# Side-chain requirements of a minibinder against a split barrel protein

The target is a general stress protein from Hyphomicrobiales that contains an FMN-binding split barrel domain; the sequence used may cover only one domain.

Target sequence: MSNDDTRDQDRVWDLMKKIGFAMLVTRDGDRLRARPMSAYLARDENMVYFLTDARHHKDEEIARSPQVNLSFADASSQKYVSITGTAAISNDRGKIRELFTTTAKAWWDSAEDPNIRLLRITPDDAEFWDSPGTVVSYVKMAAAAVTGTRPDVGDNRKVAM

Starting 63-residue minibinder: MDQAEYDALLKRQKRIFDQMEALATEMIEQPGKNPKARGLRMVALMAQANAVHRRRKALEAEQ

The target's site spans strands bearing Phe21, Met23 and Pro36, together with a helix bearing Trp107. Its charged residues include Arg31, Arg33 and Asp74. The binder meets this surface with two helices.

All structures and binding outcomes described here are computational predictions, and none has been measured experimentally. Each candidate alters the working design, the best binder up to that point, and is compared with it. Changes carry forward only where stated.

## The surface around target Gly20 and Phe21

The first candidate is H53Y, in helix 2, where His53 hydrogen-bonds to the backbone of target Lys17 and Lys18 and rests against Ile19 and Gly20. Predicted binding is improved, and the change is kept. Tyr53 retains these contacts except the bond to Lys18. The larger ring may cover the surface better, although the contacts alone do not explain the gain.

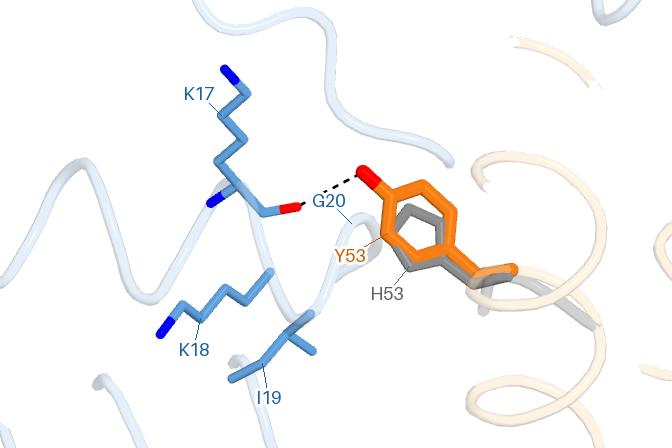
H53Y beside target Lys17 to Gly20, with the old side chain gray, the new one orange and target residues blue. Each close-up shows one of several predicted models, with close polar atoms joined by dashes; the discussion ignores those that don't recur across predictions.

L10F+F17M alters helix 1, where Leu10 touches target Thr103 and Phe17 sits among target Phe21, Pro36, Met37 and Trp107. This candidate is predicted to bind far worse and cannot be placed reliably on the target. Flexible methionine may fill the hydrophobic patch less well than a ring, though added bulk at position 10 could also be responsible.

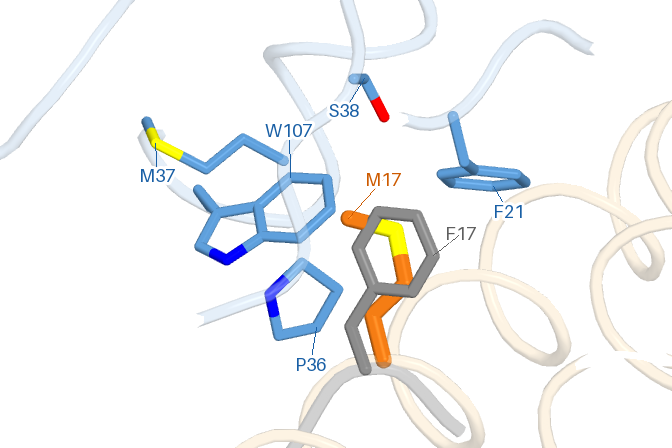
F17M among target Phe21, Pro36, Met37 and Trp107.

I28V+M46D+R54L spans both helices. Ile28 lies against target Arg31 and Arg33, with a backbone hydrogen bond to the former; Met46 grazes target Phe21 and Ala73; and Arg54 forms a salt bridge with target Asp74. The combination is predicted to be severely damaging, leaving the bound arrangement uncertain. Plausible causes are the removal of the salt bridge and the placement of a carboxylate beside nonpolar residues.

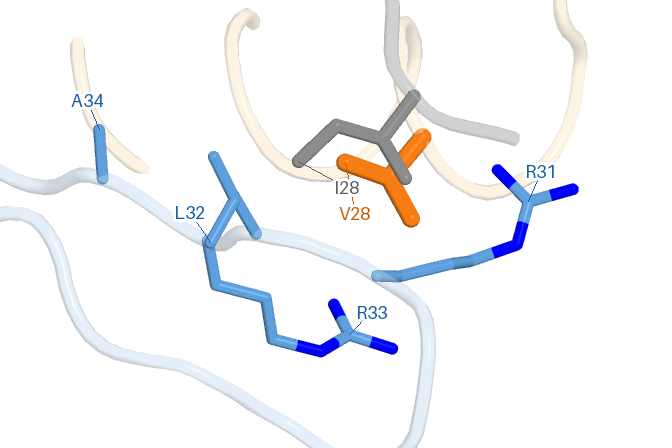
I28V beside target Arg31 to Ala34.

A49Y replaces a helix 2 alanine whose methyl group meets target Phe21. The result is expected to be a much weaker binder. No dependable complex emerges, suggesting that there is too little room for a tyrosine ring.

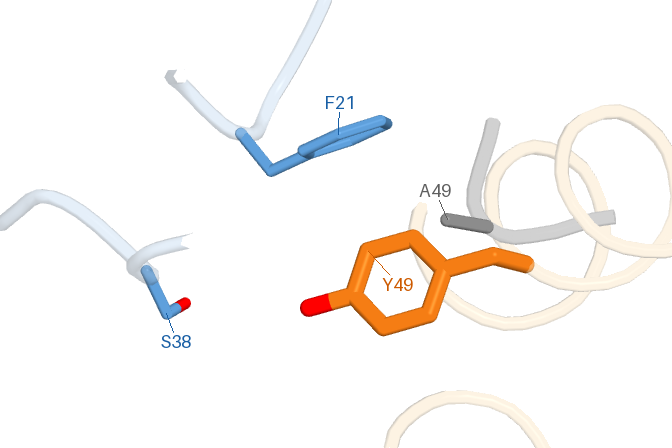
A49Y with target Phe21 and Ser38.

In I28Q+Y53F, the residues replaced are Ile28, lying along target Arg31 and Arg33, and Tyr53, bonded to the backbone of target Lys17. Predicted binding is reduced. Gln28 keeps the Arg31 backbone bond and Arg33 contact and adds a hydrogen bond to the backbone of target Leu32. Phe53 still covers target Ile19 and Gly20 but lacks the hydroxyl needed to bond to Lys17. That loss may contribute, as may the reduced hydrophobicity at position 28.

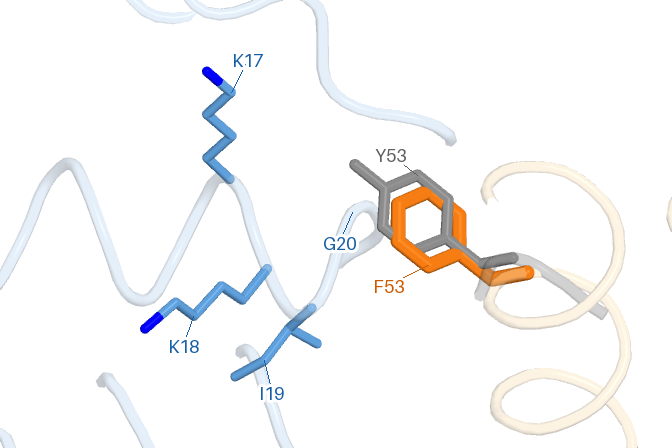
Y53F beside target Lys17 to Gly20.

## Target Trp107 and the neighbouring strands

Q13I+K14E changes Gln13, which hydrogen-bonds to target Ser38, and Lys14, which lies across target Ala106 and Trp107. The pair is predicted to weaken binding sharply, and the binder's position becomes uncertain. Isoleucine cannot make a side-chain hydrogen bond, and glutamate offers a shorter nonpolar stem than lysine; either could matter.

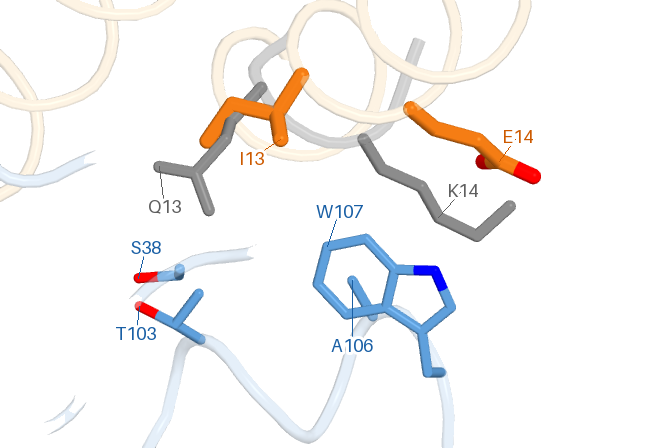
Q13I+K14E with target Ser38, Thr103, Ala106 and Trp107.

K14V+M46F replaces the same lysine over target Ala106 and Trp107, along with Met46, only loosely in contact with target Phe21 and Ala73. This candidate is expected to be a stronger binder and becomes the working design. Val14 touches Trp107, while Phe46 settles against target Phe21, Met23 and Ala73. Elsewhere, binder Tyr6 reaches target Thr102, binder Leu10 reaches target Ala106, and binder Asn50 trades its contact with target Phe21 for a hydrogen bond to the Ala75 backbone. Fuller hydrophobic packing by Phe46 is a reasonable explanation, but its effect cannot be separated from that of Val14.

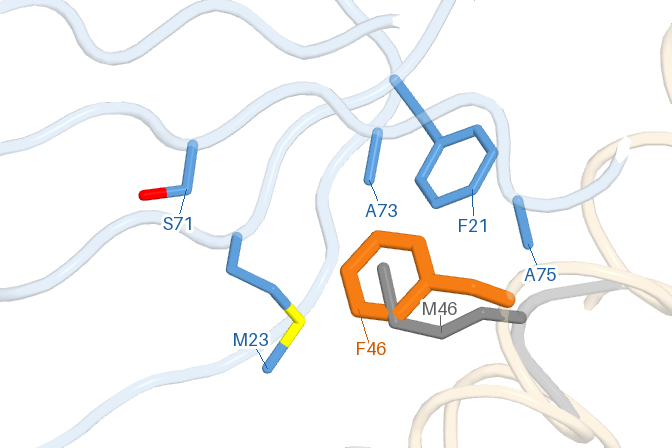
M46F with target Phe21, Met23 and Ala73.

Q13F+R54L puts hydrophobic residues in place of Gln13 and Arg54, the partners of target Ser38 and Asp74. Predicted binding is greatly reduced, with no well-defined complex. Neither new side chain can reproduce the polar interaction it replaces, which suggests that at least one of those interactions is important.

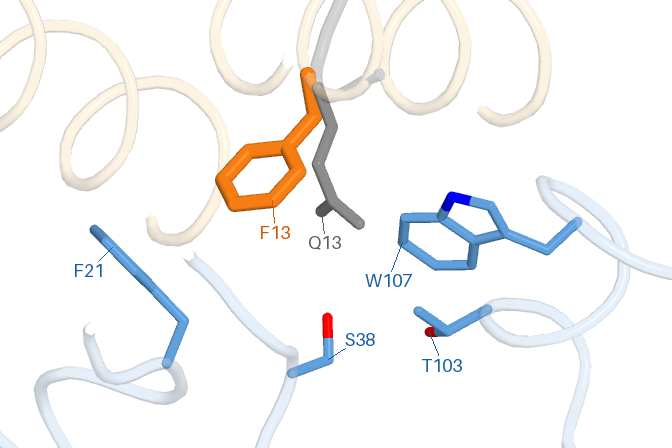
Q13F laid onto the earlier design's pose, with target Phe21, Ser38, Thr103 and Trp107.

## The strand from target Arg31 to Arg35

I28K changes an isoleucine that now rests on target Leu32. It is predicted to be strongly damaging. Lys28 lies close to target Arg33, so repulsion between positive charges is a likely cause. The contacts recently gained by binder Tyr6, Leu10 and Asn50 also disappear.

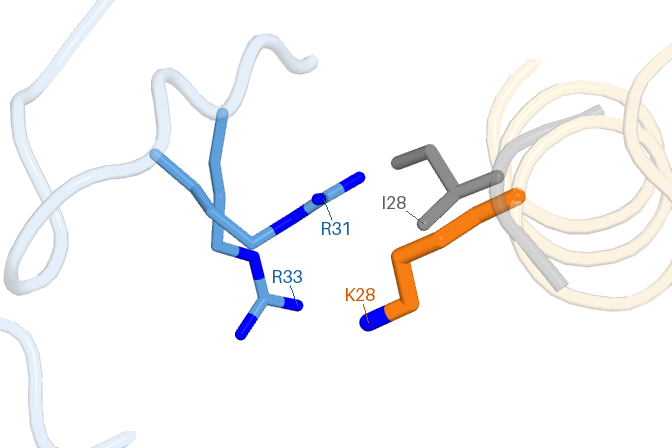
I28K with target Arg31 and Arg33, the old binder laid onto the new pose.

A24R+K57R alters Ala24, which sits against target Ala34, and Lys57, which has no persistent partner. The candidate is predicted to bind much worse, and its placement is unresolved. Crowding by a long, cationic residue beside this arginine-rich strand seems a likelier cause than the conservative change at 57, though neither is tested alone.

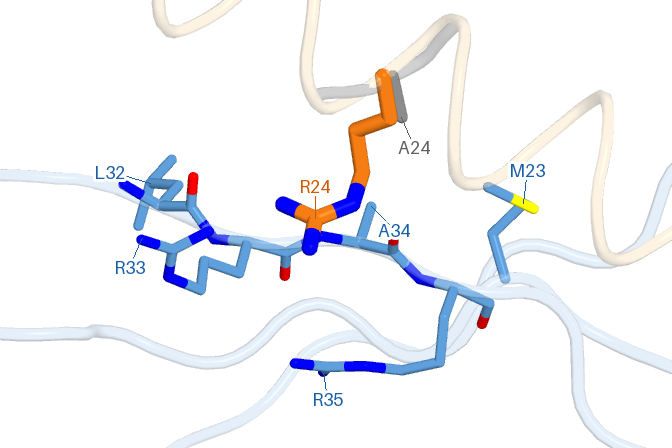
A24R laid onto the earlier design's pose, with target Met23 and Leu32 to Arg35.

## The hydrophobic centre and its margins

V14I+Y53N replaces Val14, on target Trp107, and Tyr53, which in the current working design touches only target Gly20. A much weaker binder is expected. Ile14 reaches both Ala106 and Trp107 of the target, and Asn53 bonds to the backbone of target Ile19. Binder Asn50 returns from target Ala75 to Phe21, while binder Tyr6 leaves target Thr102. These exchanges do not readily explain so large a drop, although losing the ring at 53 may contribute.

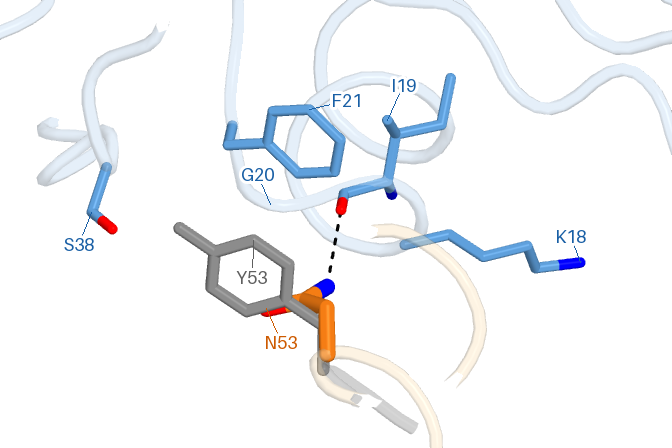
Y53N with target Lys18 to Phe21 and Ser38.

G39E adds an acidic side chain at a helix 2 position with no lasting target contact. Predicted binding is essentially unchanged, and the working design stays as it is. Glu39 also finds no stable partner, which probably explains the tolerance, although binder Tyr6 and Leu10 lose touch with target Thr102 and Ala106, respectively.

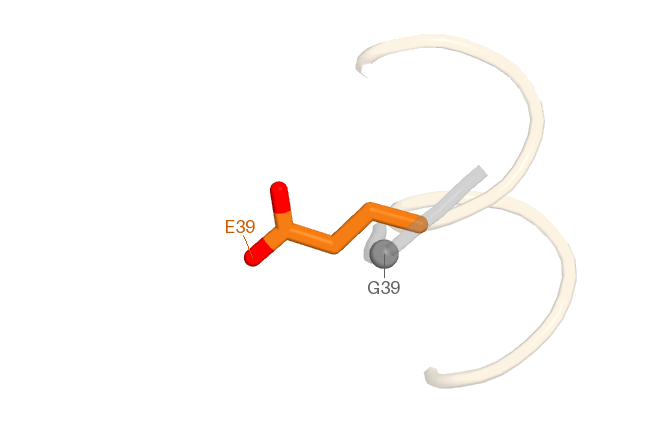
G39E, with no target residue near enough to be drawn.

A49L+E60Y changes Ala49, against target Phe21, and Glu60, at the fringe of target Thr103. Together they are predicted to weaken binding greatly, and no trustworthy arrangement is found. As with A49Y, the result is consistent with limited space at 49, though Tyr60 may share responsibility.

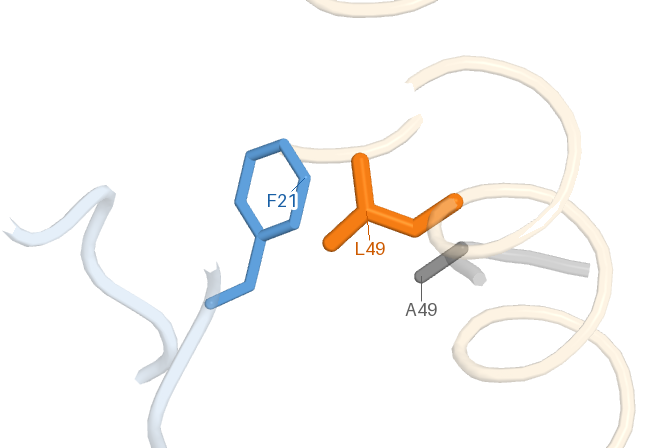
A49L beside target Phe21.

E29V+F46D+R54G replaces Glu29, which brushes target Arg31; Phe46, seated on target Phe21, Met23 and Ala73; and Arg54, paired with target Asp74. This candidate is predicted to bind far worse, without a reliable placement. Once again an aspartate at 46 accompanies removal of the salt bridge, so their likely costs cannot be separated. Glycine may also destabilise helix 2.

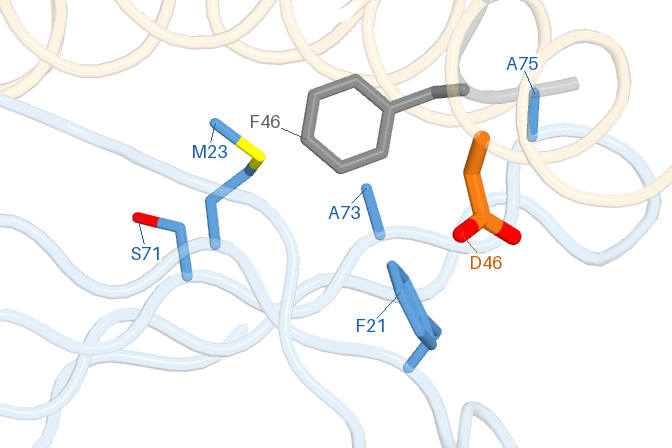
F46D with target Phe21, Met23 and Ala73.

Y6Q+R54H affects the contact of Tyr6 with target Thr102 and the bridge from Arg54 to target Asp74. Predicted binding is sharply reduced, and the complex is poorly defined. Histidine, shorter and mostly neutral, is probably an inadequate substitute for arginine, although losing Tyr6 may also count.

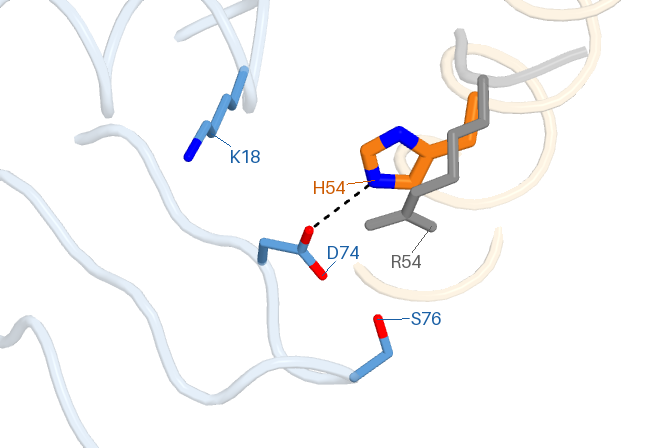
R54H with target Lys18, Asp74 and Ser76.

Y6L+F17L+Y53Q exchanges three aromatic residues: Tyr6 at target Thr102, Phe17 in the patch around target Phe21 and Trp107, and Tyr53 at target Gly20. The set is predicted to be highly damaging and yields no convincing bound structure. Together with L10F+F17M, it suggests that an aliphatic chain cannot replace the ring at 17, but neither candidate isolates that position.

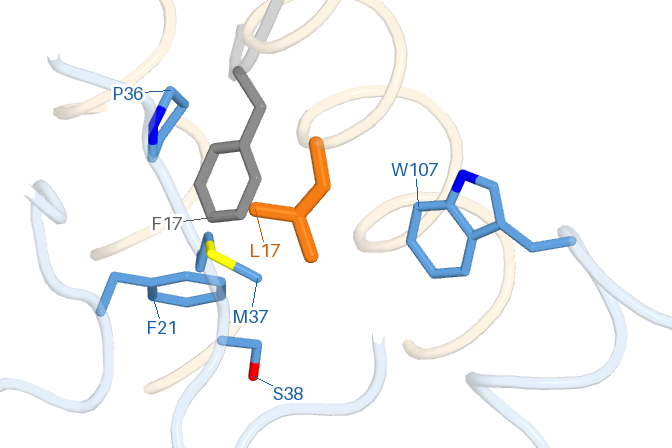
F17L among target Phe21, Pro36, Met37 and Trp107.

V14A shortens the side chain resting on target Trp107. It is predicted to weaken binding. Ala14 still touches the tryptophan, but binder Tyr6, Leu10 and Asn50 lose their respective contacts with target Thr102, Ala106 and Ala75. Valine's extra bulk may help seat the binder.

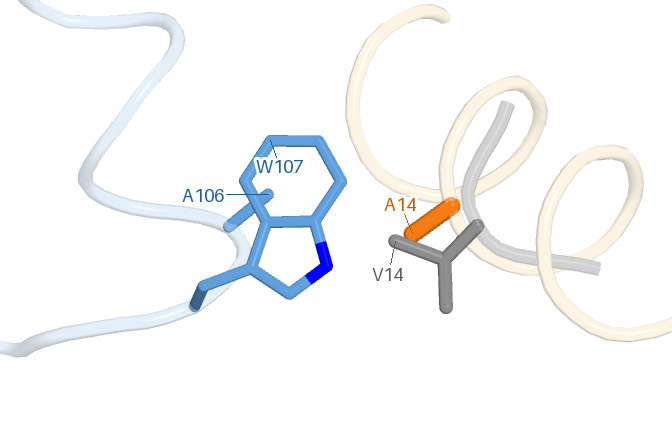
V14A with target Ala106 and Trp107.

## The rim at target Arg31 and Ala75

E29D+G39E+V43D alters Glu29, in marginal contact with target Arg31; Gly39, which has no regular partner; and Val43, which skims target Ala75. The combination is predicted to be advantageous and is kept. Asp29 forms salt bridges with target Arg31 and Arg33, whereas Glu39 and Asp43 make no sustained contact. Binder Phe46 gains target Tyr138, and binder Arg54 hydrogen-bonds to target Ser76. Binder Asn50 exchanges target Ala75 for Phe21, and binder Tyr6 releases target Thr102. The shorter acid at 29 plausibly positions its charge better. G39E alone made little difference, but a contribution from it here, or from V43D, remains possible.

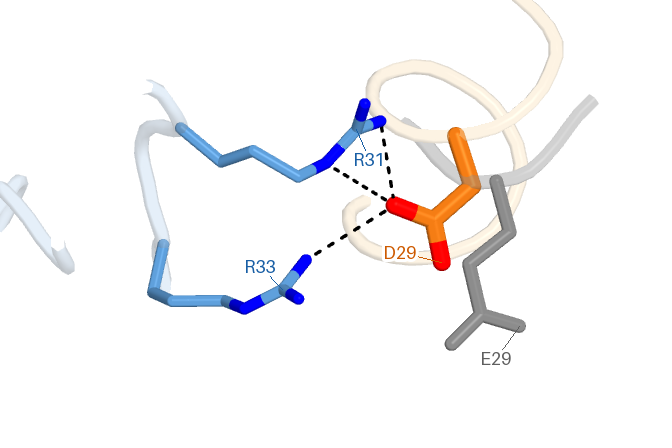
E29D with target Arg31 and Arg33.

## The interface as a whole

The best design overall carries K14V+E29D+G39E+V43D+M46F+H53Y. It is predicted to bind far better than the starting design, and its interface is modelled with confidence.

Final sequence: MDQAEYDALLKRQVRIFDQMEALATEMIDQPGKNPKARELRMDALFAQANAVYRRRKALEAEQ

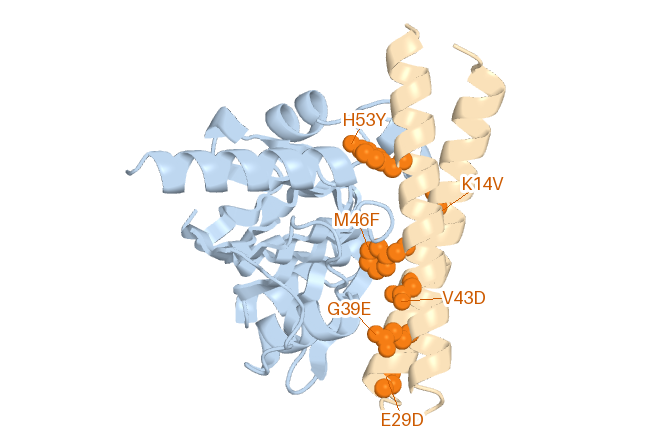
The final complex, with the target pale blue, the binder pale orange and side chains that differ from the start as orange spheres.

The predictions favour a binder with an aromatic centre: Phe17 against target Phe21, Pro36, Met37 and Trp107, and Phe46 against target Phe21, Met23, Ala73 and Tyr138. Single changes support valine over alanine at binder position 14, and tyrosine over histidine at 53. Binder positions 49 and, less certainly, 24 appear best kept as small as alanine.

Around this centre, the favoured polar residues complement the target: binder Gln13 for target Ser38, binder Arg54 for target Asp74 and Ser76, and binder Asp29 for target Arg31 and Arg33. These preferences, like those at 17 and 46, rest on combined changes. The predictions argue against positive charge facing the target's arginine-rich strand, bulk at 49, an acid at 46, and loss of the aromatic rings at 17 and 53 or the polar partners at 13 and 54.